How can a nanobody grip a surface that mixes greasy methionines with charged and amide side chains? The target, the quinol monooxygenase YgiN from Negativicutes, presents such a mixture across a helical patch and an adjoining loop. Covering nonpolar atoms is generally favorable, but polar groups buried alongside them need partners. All structures and binding effects here come from computer modelling, and none is measured.

Target sequence: MNGIALEQKDKGVGKVVYMHRYEVIPEKLAKYQKLATQEARRAVNEDDGVLGMFVTAEHDAPNVIHTMEIYRDREAFEKYQASEACQTYMMEVMPMFSMTHMVENMPGNIVLSDKGIHKRLVTKD

Starting nanobody: DVQLVESGGGVVQPGGSLRLSCVASGYTFSDDDVGWYRQAPGKEREKVAHILGKWFKYYADSAKGRFTISRDESKNTVYLQMNSLRPEDTAAYYCRAYDSRRRADYWGQGTLVTVSS

Backbone model:
């Protein structure tokens, strides 16, 4: 796996994933979740190159948020980050992040497999 | 060996401007969370502004409309442009960066800003 993924990245082709960790002020968590759900749904449905967005909370500390964002490539990631929709969304939610903890932003990783997601798309809740 | 070095502080009169710089060595800001904090005498340290990657900026209410955070990737530098300065802005200003790859929190040594008539 590692060698194959690195060779694809060296050619500058392939899906990339960005992972983030941040803490939401507990009193703002419900509002954050509504906004995050709305923007994640919009971006995947409307923005070309945004292939997936997962917003998750730690089981024992639900204000600690981990996200996984999947893009067609790095250029798609940068285009989304610079978009008016993303800028507006972030302007609303950044005040909800804990002031004492910094955001962790992992570098983009090359996607090695996404087959499991495909099988789960027909489930509704 | 990571260092964040602030510069650009000084003494100015009310209404004046200063531009603070934070230069990183041994570490590249990249998409990390980078912020400016300040601590006035007798007060607790407070967040002034943050830049997340090169796309998102946050300002404390005390800074909105007067201060601008920005970055220059080619110089590995983050700036705080401070306009319309007030005596209440007098403080030591600190740069802070979170290195996501090493999971390490870096602080600069600070630069002093004094606003007085």
């Amino acid at each position: 796996m590692n060698g194959i993924a690195l060779e694809q990245k060296d050619k500058g082709v392939g899906k990339v994933v960005y992972m983030h960790r941040y803490e939401v002020i507990p009193e703002k968590l419900a509002k954050y979740q509504k906004l995050a759900t709305q923007e994640a749904r919009r971006a995947v449905n409307e923005d070309d190159g945004v292939l997936g967005m997962f917003v998750t909370a730690e089981h024992d500390a639900p204000n600690v948020i981990h996200t996984m964002e999947i893009y067609r490539d790095r250029e798609a990631f940068e285009k989304y980050q610079a978009s008016e929709a993303c800028q507006t969304y972030m302007m609303e939610v950044m005040p909800m992040f804990s002031m004492t903890h910094m955001v962790e932003n992992m570098p983009g990783n090359i996607v090695l497999s996404d087959k499991g997601i495909h099988k789960r798309l027909v489930t509704k809740d | 060996d990571v260092q964040l070095v602030e510069s650009g502080g000084g003494v100015v009169q009310p209404g004046g401007s200063l531009r603070l710089s934070c230069v990183a060595s041994g570490y590249t800001f990249s998409d990390d969370d980078v912020g400016w904090y300040r601590q006035a005498p007798g007060k607790e340290r407070e967040k002034v502004a943050h830049i997340l990657g090169k796309w998102f900026k946050y300002y404390a209410d005390s800074a909105k409309g007067r201060f601008t955070i920005s970055r220059d990737e080619s110089k590995n530098t983050v700036y705080l442009q401070m306009n319309s300065l007030r005596p209440e802005d007098t403080a030591a200003y600190y740069c802070r960066a979170y290195d996501s790859r090493r999971r390490a929190d870096y602080w600069g040594q600070g630069t002093l800003v004094t606003v007085s008539s």

Residues are numbered sequentially along each chain, without an antibody numbering scheme. Each mutant is compared with the parent sequence, the best design so far.

## Mutant 1

Q: What does Y98F/R101M do in the nanobody's CDR3?

A: The modelled interface improves, and this becomes the parent sequence. Phe98 gives up tyrosine's hydrogen bond to target Glu104 but still lies against it and Met102. Met101 replaces arginine against target Pro107, while binder Asp31 gains a salt bridge to target Arg74. Less polar side chains may suit this loop, though the edits' effects are not separated here.

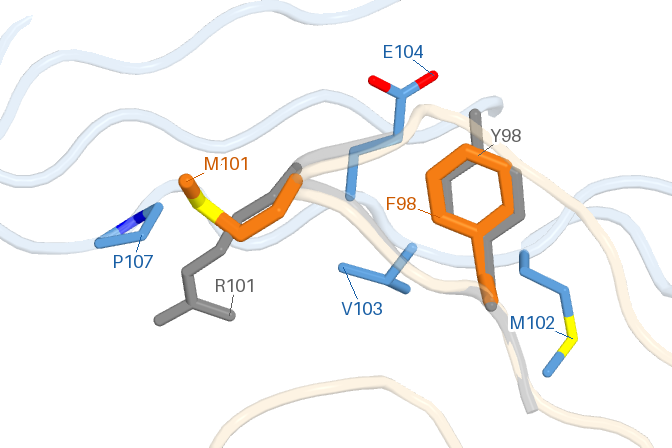
Y98F/R101M near target Met102, Val103, Glu104 and Pro107, with old side chains gray, new ones orange and target residues blue. Each close-up shows one of several predicted models, with close polar atoms joined by dashes; some don't hold up in repeat predictions, and the text doesn't count them.

## Mutant 2

Q: How does F56I fare in CDR2?

A: The modelled interface deteriorates. Phenylalanine spans target Gln81, Cys86, Gln87, Met90 and Met94, whereas isoleucine reaches only Met90. Binder Trp55 also leaves target Phe77. A short, branched side chain apparently cannot replace a flat ring on this helical surface.

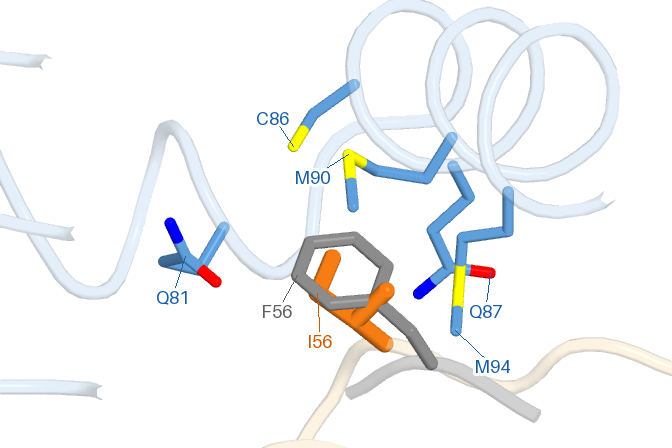
F56I with target Gln81, Cys86, Gln87, Met90 and Met94.

## Mutant 3

Q: What follows from D31Q in CDR1?

A: This edit makes the modelled interface deteriorate. Glutamine keeps the backbone hydrogen bond to target Asn105 but, being neutral, loses the Arg74 salt bridge, a likely cause. Binder Trp55 also loses contact with target Phe77 and its backbone hydrogen bond to Gln87.

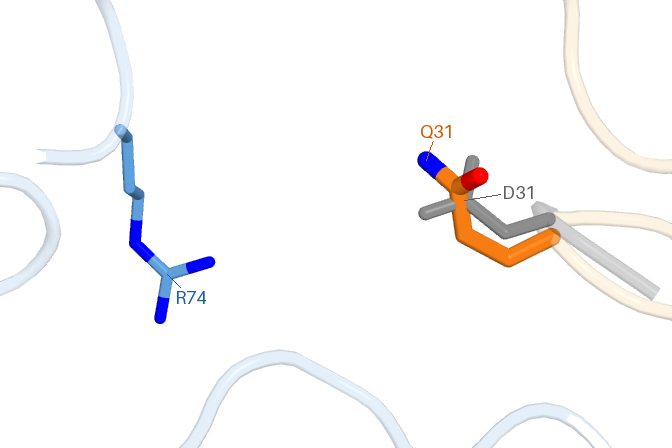
D31Q beside target Arg74.

## Mutant 4

Q: Does L52M in CDR2 make a difference?

A: The modelled interface is essentially unchanged, so the parent sequence stays. Methionine covers target Met94 and Val103 just as leucine does, suggesting that either hydrophobic side chain fits.

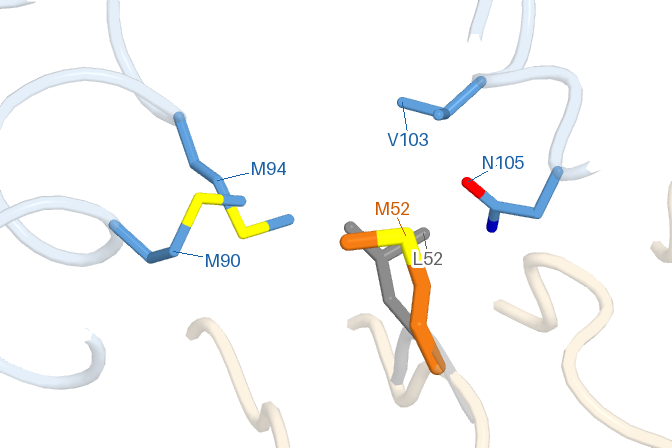
L52M among target Met90, Met94, Val103 and Asn105.

## Mutant 5

Q: What happens with F56G?

A: The modelled interface deteriorates sharply, and the nanobody can no longer be placed reliably. Glycine removes the ring that bridges the target's Gln81 to Met94 region, probably leaving a gap and loosening CDR2.

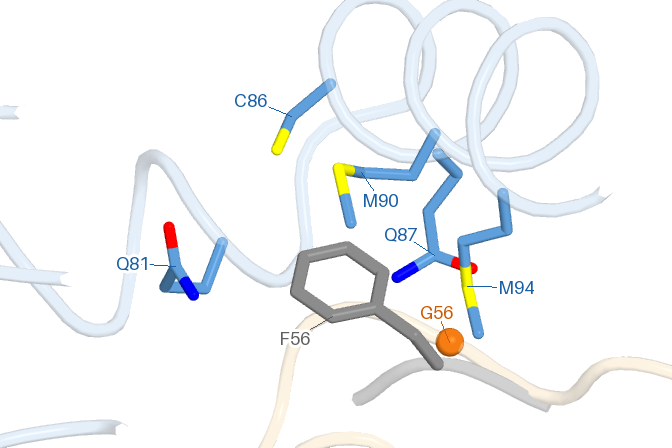
F56G overlaid on the parent's pose, with target Gln81, Cys86, Gln87, Met90 and Met94.

## Mutant 6

Q: How does the pair D31N/L52I compare?

A: Together, these edits cause the modelled interface to deteriorate. Ile52 still touches target Met94 and Val103. Asn31 keeps the backbone hydrogen bond to target Asn105 but loses the Arg74 salt bridge. The resemblance to D31Q points to charge, although isoleucine may contribute.

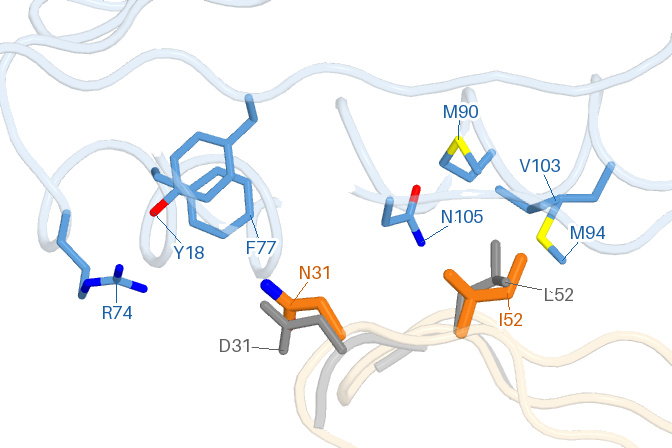
D31N/L52I with target residues including Arg74, Met94, Val103 and Asn105.

## Mutant 7

Q: What comes of M101R/A104V in CDR3?

A: The modelled interface holds about level, and neither edit is kept. Arg101 lacks methionine's contact with target Pro107, and binder position 104 makes no lasting contact as alanine or valine. Both positions seem peripheral.

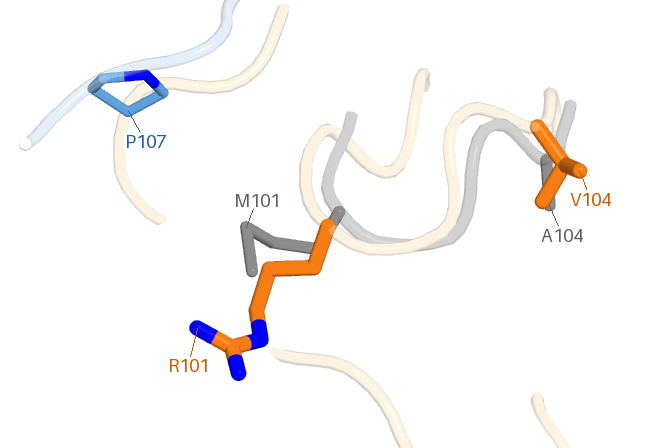
M101R/A104V near target Pro107.

## Mutant 8

Q: What is the effect of K54G in CDR2?

A: A large deterioration of the modelled interface follows. Lysine sits near the like-charged target Arg74 but forms a salt bridge with Glu78. Glycine does neither. Binder Asp31 also loses its bridge to target Arg74, and Trp55 leaves target Phe77 and Ala82. Lost charge pairing and a floppier loop plausibly outweigh any relief from repulsion.

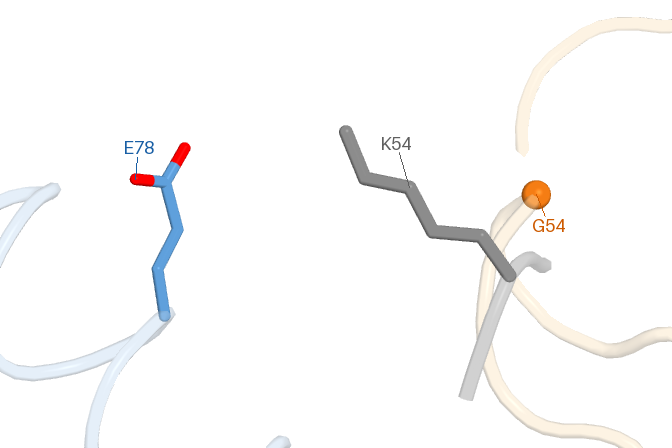
K54G beside target Glu78.

## Mutant 9

Q: Where does D33W in CDR1 lead?

A: The modelled interface deteriorates severely, with no dependable binding arrangement. Aspartate nestles against target Met102 and Val103 and hydrogen bonds to the Val103 backbone. Tryptophan cannot accept that bond and is probably too bulky.

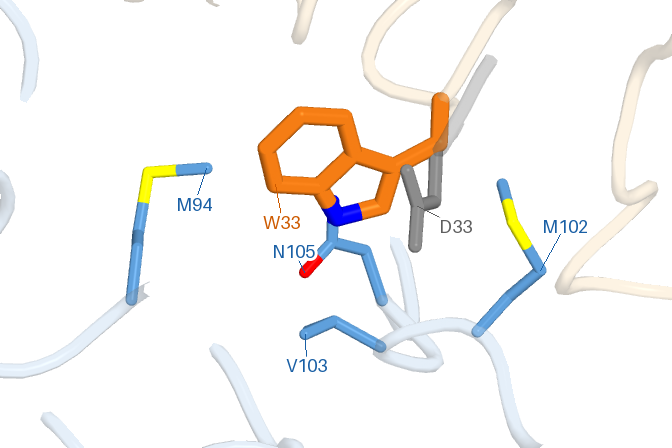
D33W with target Met94, Met102, Val103 and Asn105.

## Mutant 10

Q: How does D31E behave?

A: Little changes in the modelled interface, and aspartate stays. Glutamate preserves the salt bridge to target Arg74 and the backbone hydrogen bond to Asn105. It also touches and hydrogen bonds to Tyr18 on a target strand, while binder Leu52 loses target Met94. Alongside the amide mutants, this suggests that charge matters more than length.

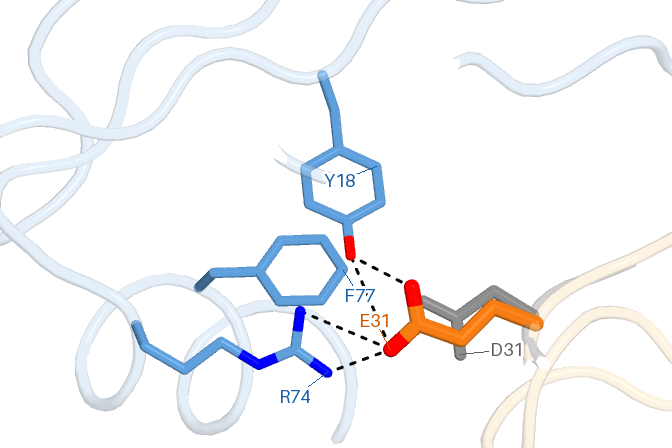
D31E with target Tyr18, Arg74 and Phe77.

## Mutant 11

Q: What does D32Y/W55I do across CDR1 and CDR2?

A: The modelled interface deteriorates greatly, leaving the nanobody's placement uncertain. In the parent, Asp32 only grazes target Asn105, while Trp55 covers target Phe77, Glu78, Gln81 and Ala82 and makes a backbone hydrogen bond to Gln87. Losing that broad ring is a plausible cause, but tyrosine could also disrupt the fit.

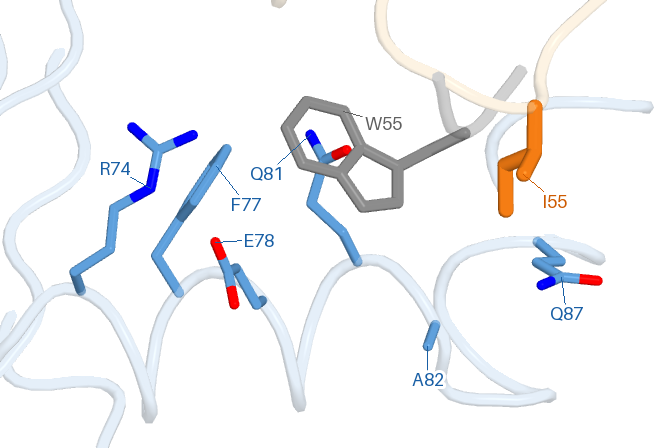
The W55I edit with target residues including Phe77, Glu78, Gln81, Ala82 and Gln87.

## Mutant 12

Q: What results from F56H?

A: With this edit the modelled interface improves, giving a new parent sequence. Histidine retains phenylalanine's contacts and adds a hydrogen bond to target Gln81, and binder Tyr58 picks up target Met99. Unlike isoleucine or glycine, it keeps a flat ring, and its polarity seems to suit a patch where glutamines border methionines.

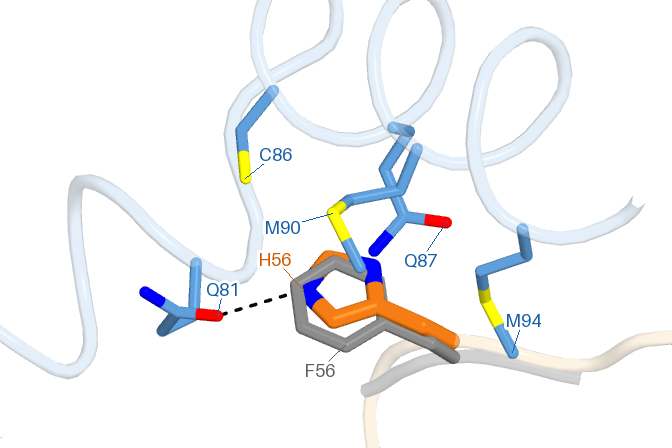
F56H with target Gln81, Cys86, Gln87, Met90 and Met94.

## Mutant 13

Q: What does M101R do alone?

A: The modelled interface stays much the same, and methionine is retained. Met101 has no persistent contact in this parent. Arginine touches target Pro107, while binder Tyr58 loses target Met99. This indifference suggests that Y98F supplied the first mutant's gain.

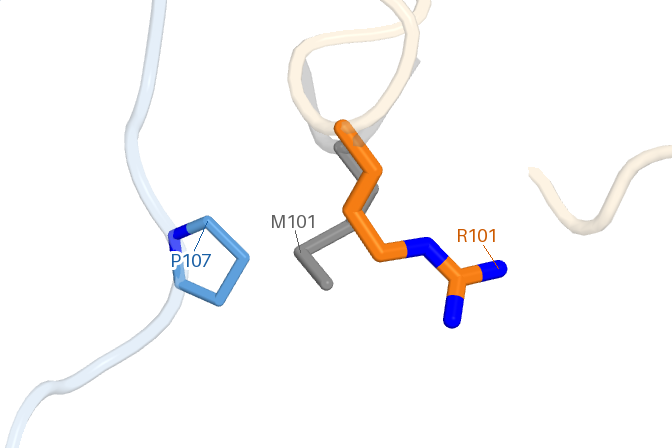
M101R beside target Pro107.

## Mutant 14

Q: How does R103I in CDR3 turn out?

A: The modelled interface deteriorates markedly. Isoleucine trades arginine's salt bridge with target Glu104 for contact with Met106. Binder Asp33 loses both target Met102 and its hydrogen bond to the Val103 backbone, and binder His50 leaves target Met94. The charge pair may help align the wider interface.

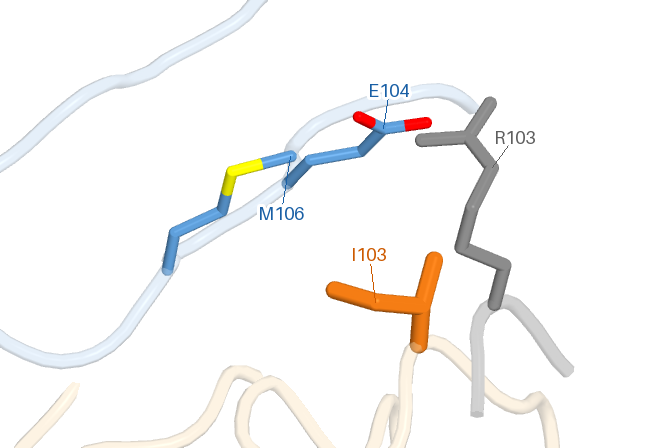
R103I with target Glu104 and Met106.

## Mutant 15

Q: What is the consequence of D105R in CDR3?

A: Here the modelled interface improves, and the edit joins the parent sequence. Aspartate merely brushes target Met102, whereas arginine forms a salt bridge with Glu104, the probable source of the gain. Binder Asp31 now touches target Phe77, and Asp32 hydrogen bonds to target Asn105. In exchange, backbone hydrogen bonds disappear between binder Asp31 and Ser100 and target Asn105, and between binder Arg96 and target Thr100.

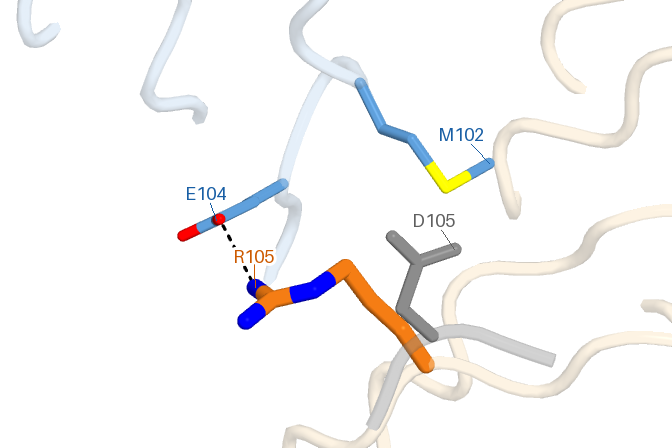
D105R with target Met102 and Glu104.

## Mutant 16

Q: How does F98G compare?

A: The modelled interface deteriorates. Phenylalanine lies across target Met102, Glu104 and Asn105, but glycine scarcely reaches Met102. Binder Asp31 and Asp32 lose their newly gained contacts, and Ser100 leaves target Pro107. The ring appears both to cover the target loop and to support its neighbors.

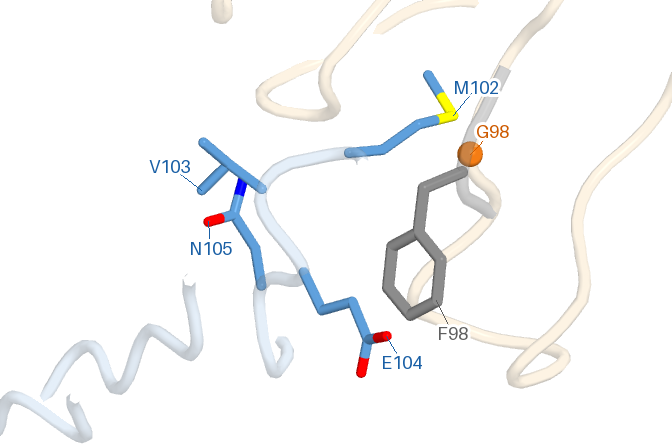
F98G with target Met102, Val103, Glu104 and Asn105.

## Mutant 17

Q: What does D32P do in CDR1?

A: The deterioration in the modelled interface is large. Proline loses aspartate's hydrogen bond to target Asn105. Binder Asp31, Asp33 and His56 also pull away from target Phe77, Val103 and Met94, respectively, and binder Arg105 approaches the like-charged target Arg21. Proline's rigid backbone may distort CDR1 and shift the whole fit.

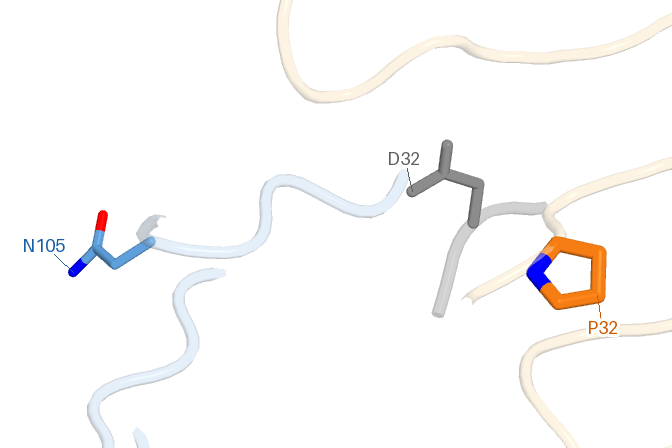
D32P beside target Asn105.

## What the target asks for

The best design is mutant 15, carrying F56H/Y98F/R101M/D105R. Its modelled interface is greatly improved over the start and is predicted with confidence.

Final nanobody: DVQLVESGGGVVQPGGSLRLSCVASGYTFSDDDVGWYRQAPGKEREKVAHILGKWHKYYADSAKGRFTISRDESKNTVYLQMNSLRPEDTAAYYCRAFDSMRRARYWGQGTLVTVSS

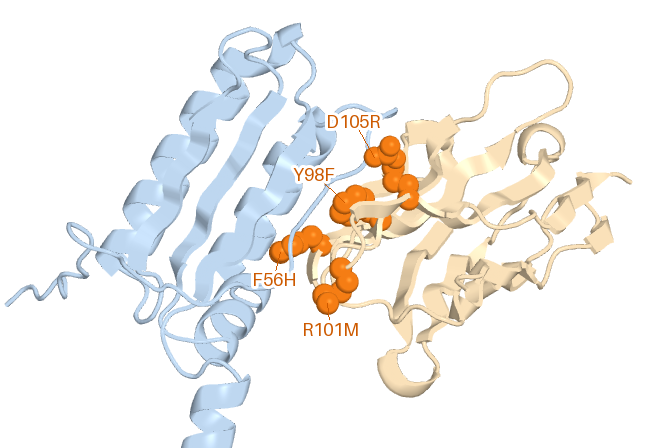
The final complex, with the target pale blue, the binder pale orange and side chains that differ from the start as orange spheres.

Against the target's helices, the predictions favor flat rings in CDR2. Histidine at binder position 56 combines packing with a hydrogen bond to target Gln81, and tryptophan at 55 covers a broad patch, though it is only replaced alongside another edit. Position 31 prefers either acidic residue opposite target Arg74, and 52 accepts leucine or methionine.

Along the target loop, they favor aspartates at binder positions 32 and 33, phenylalanine at 98, and arginine at 105 opposite target Glu104. Binder Lys54 and Arg103 are also worth keeping, although their earlier salt bridges do not appear in the final model. Position 101 tolerates methionine or arginine.

The predictions argue against neutral amides at binder position 31, proline at 32, tryptophan's bulk at 33, isoleucine at 56 or 103, and glycine at 54, 56 or 98.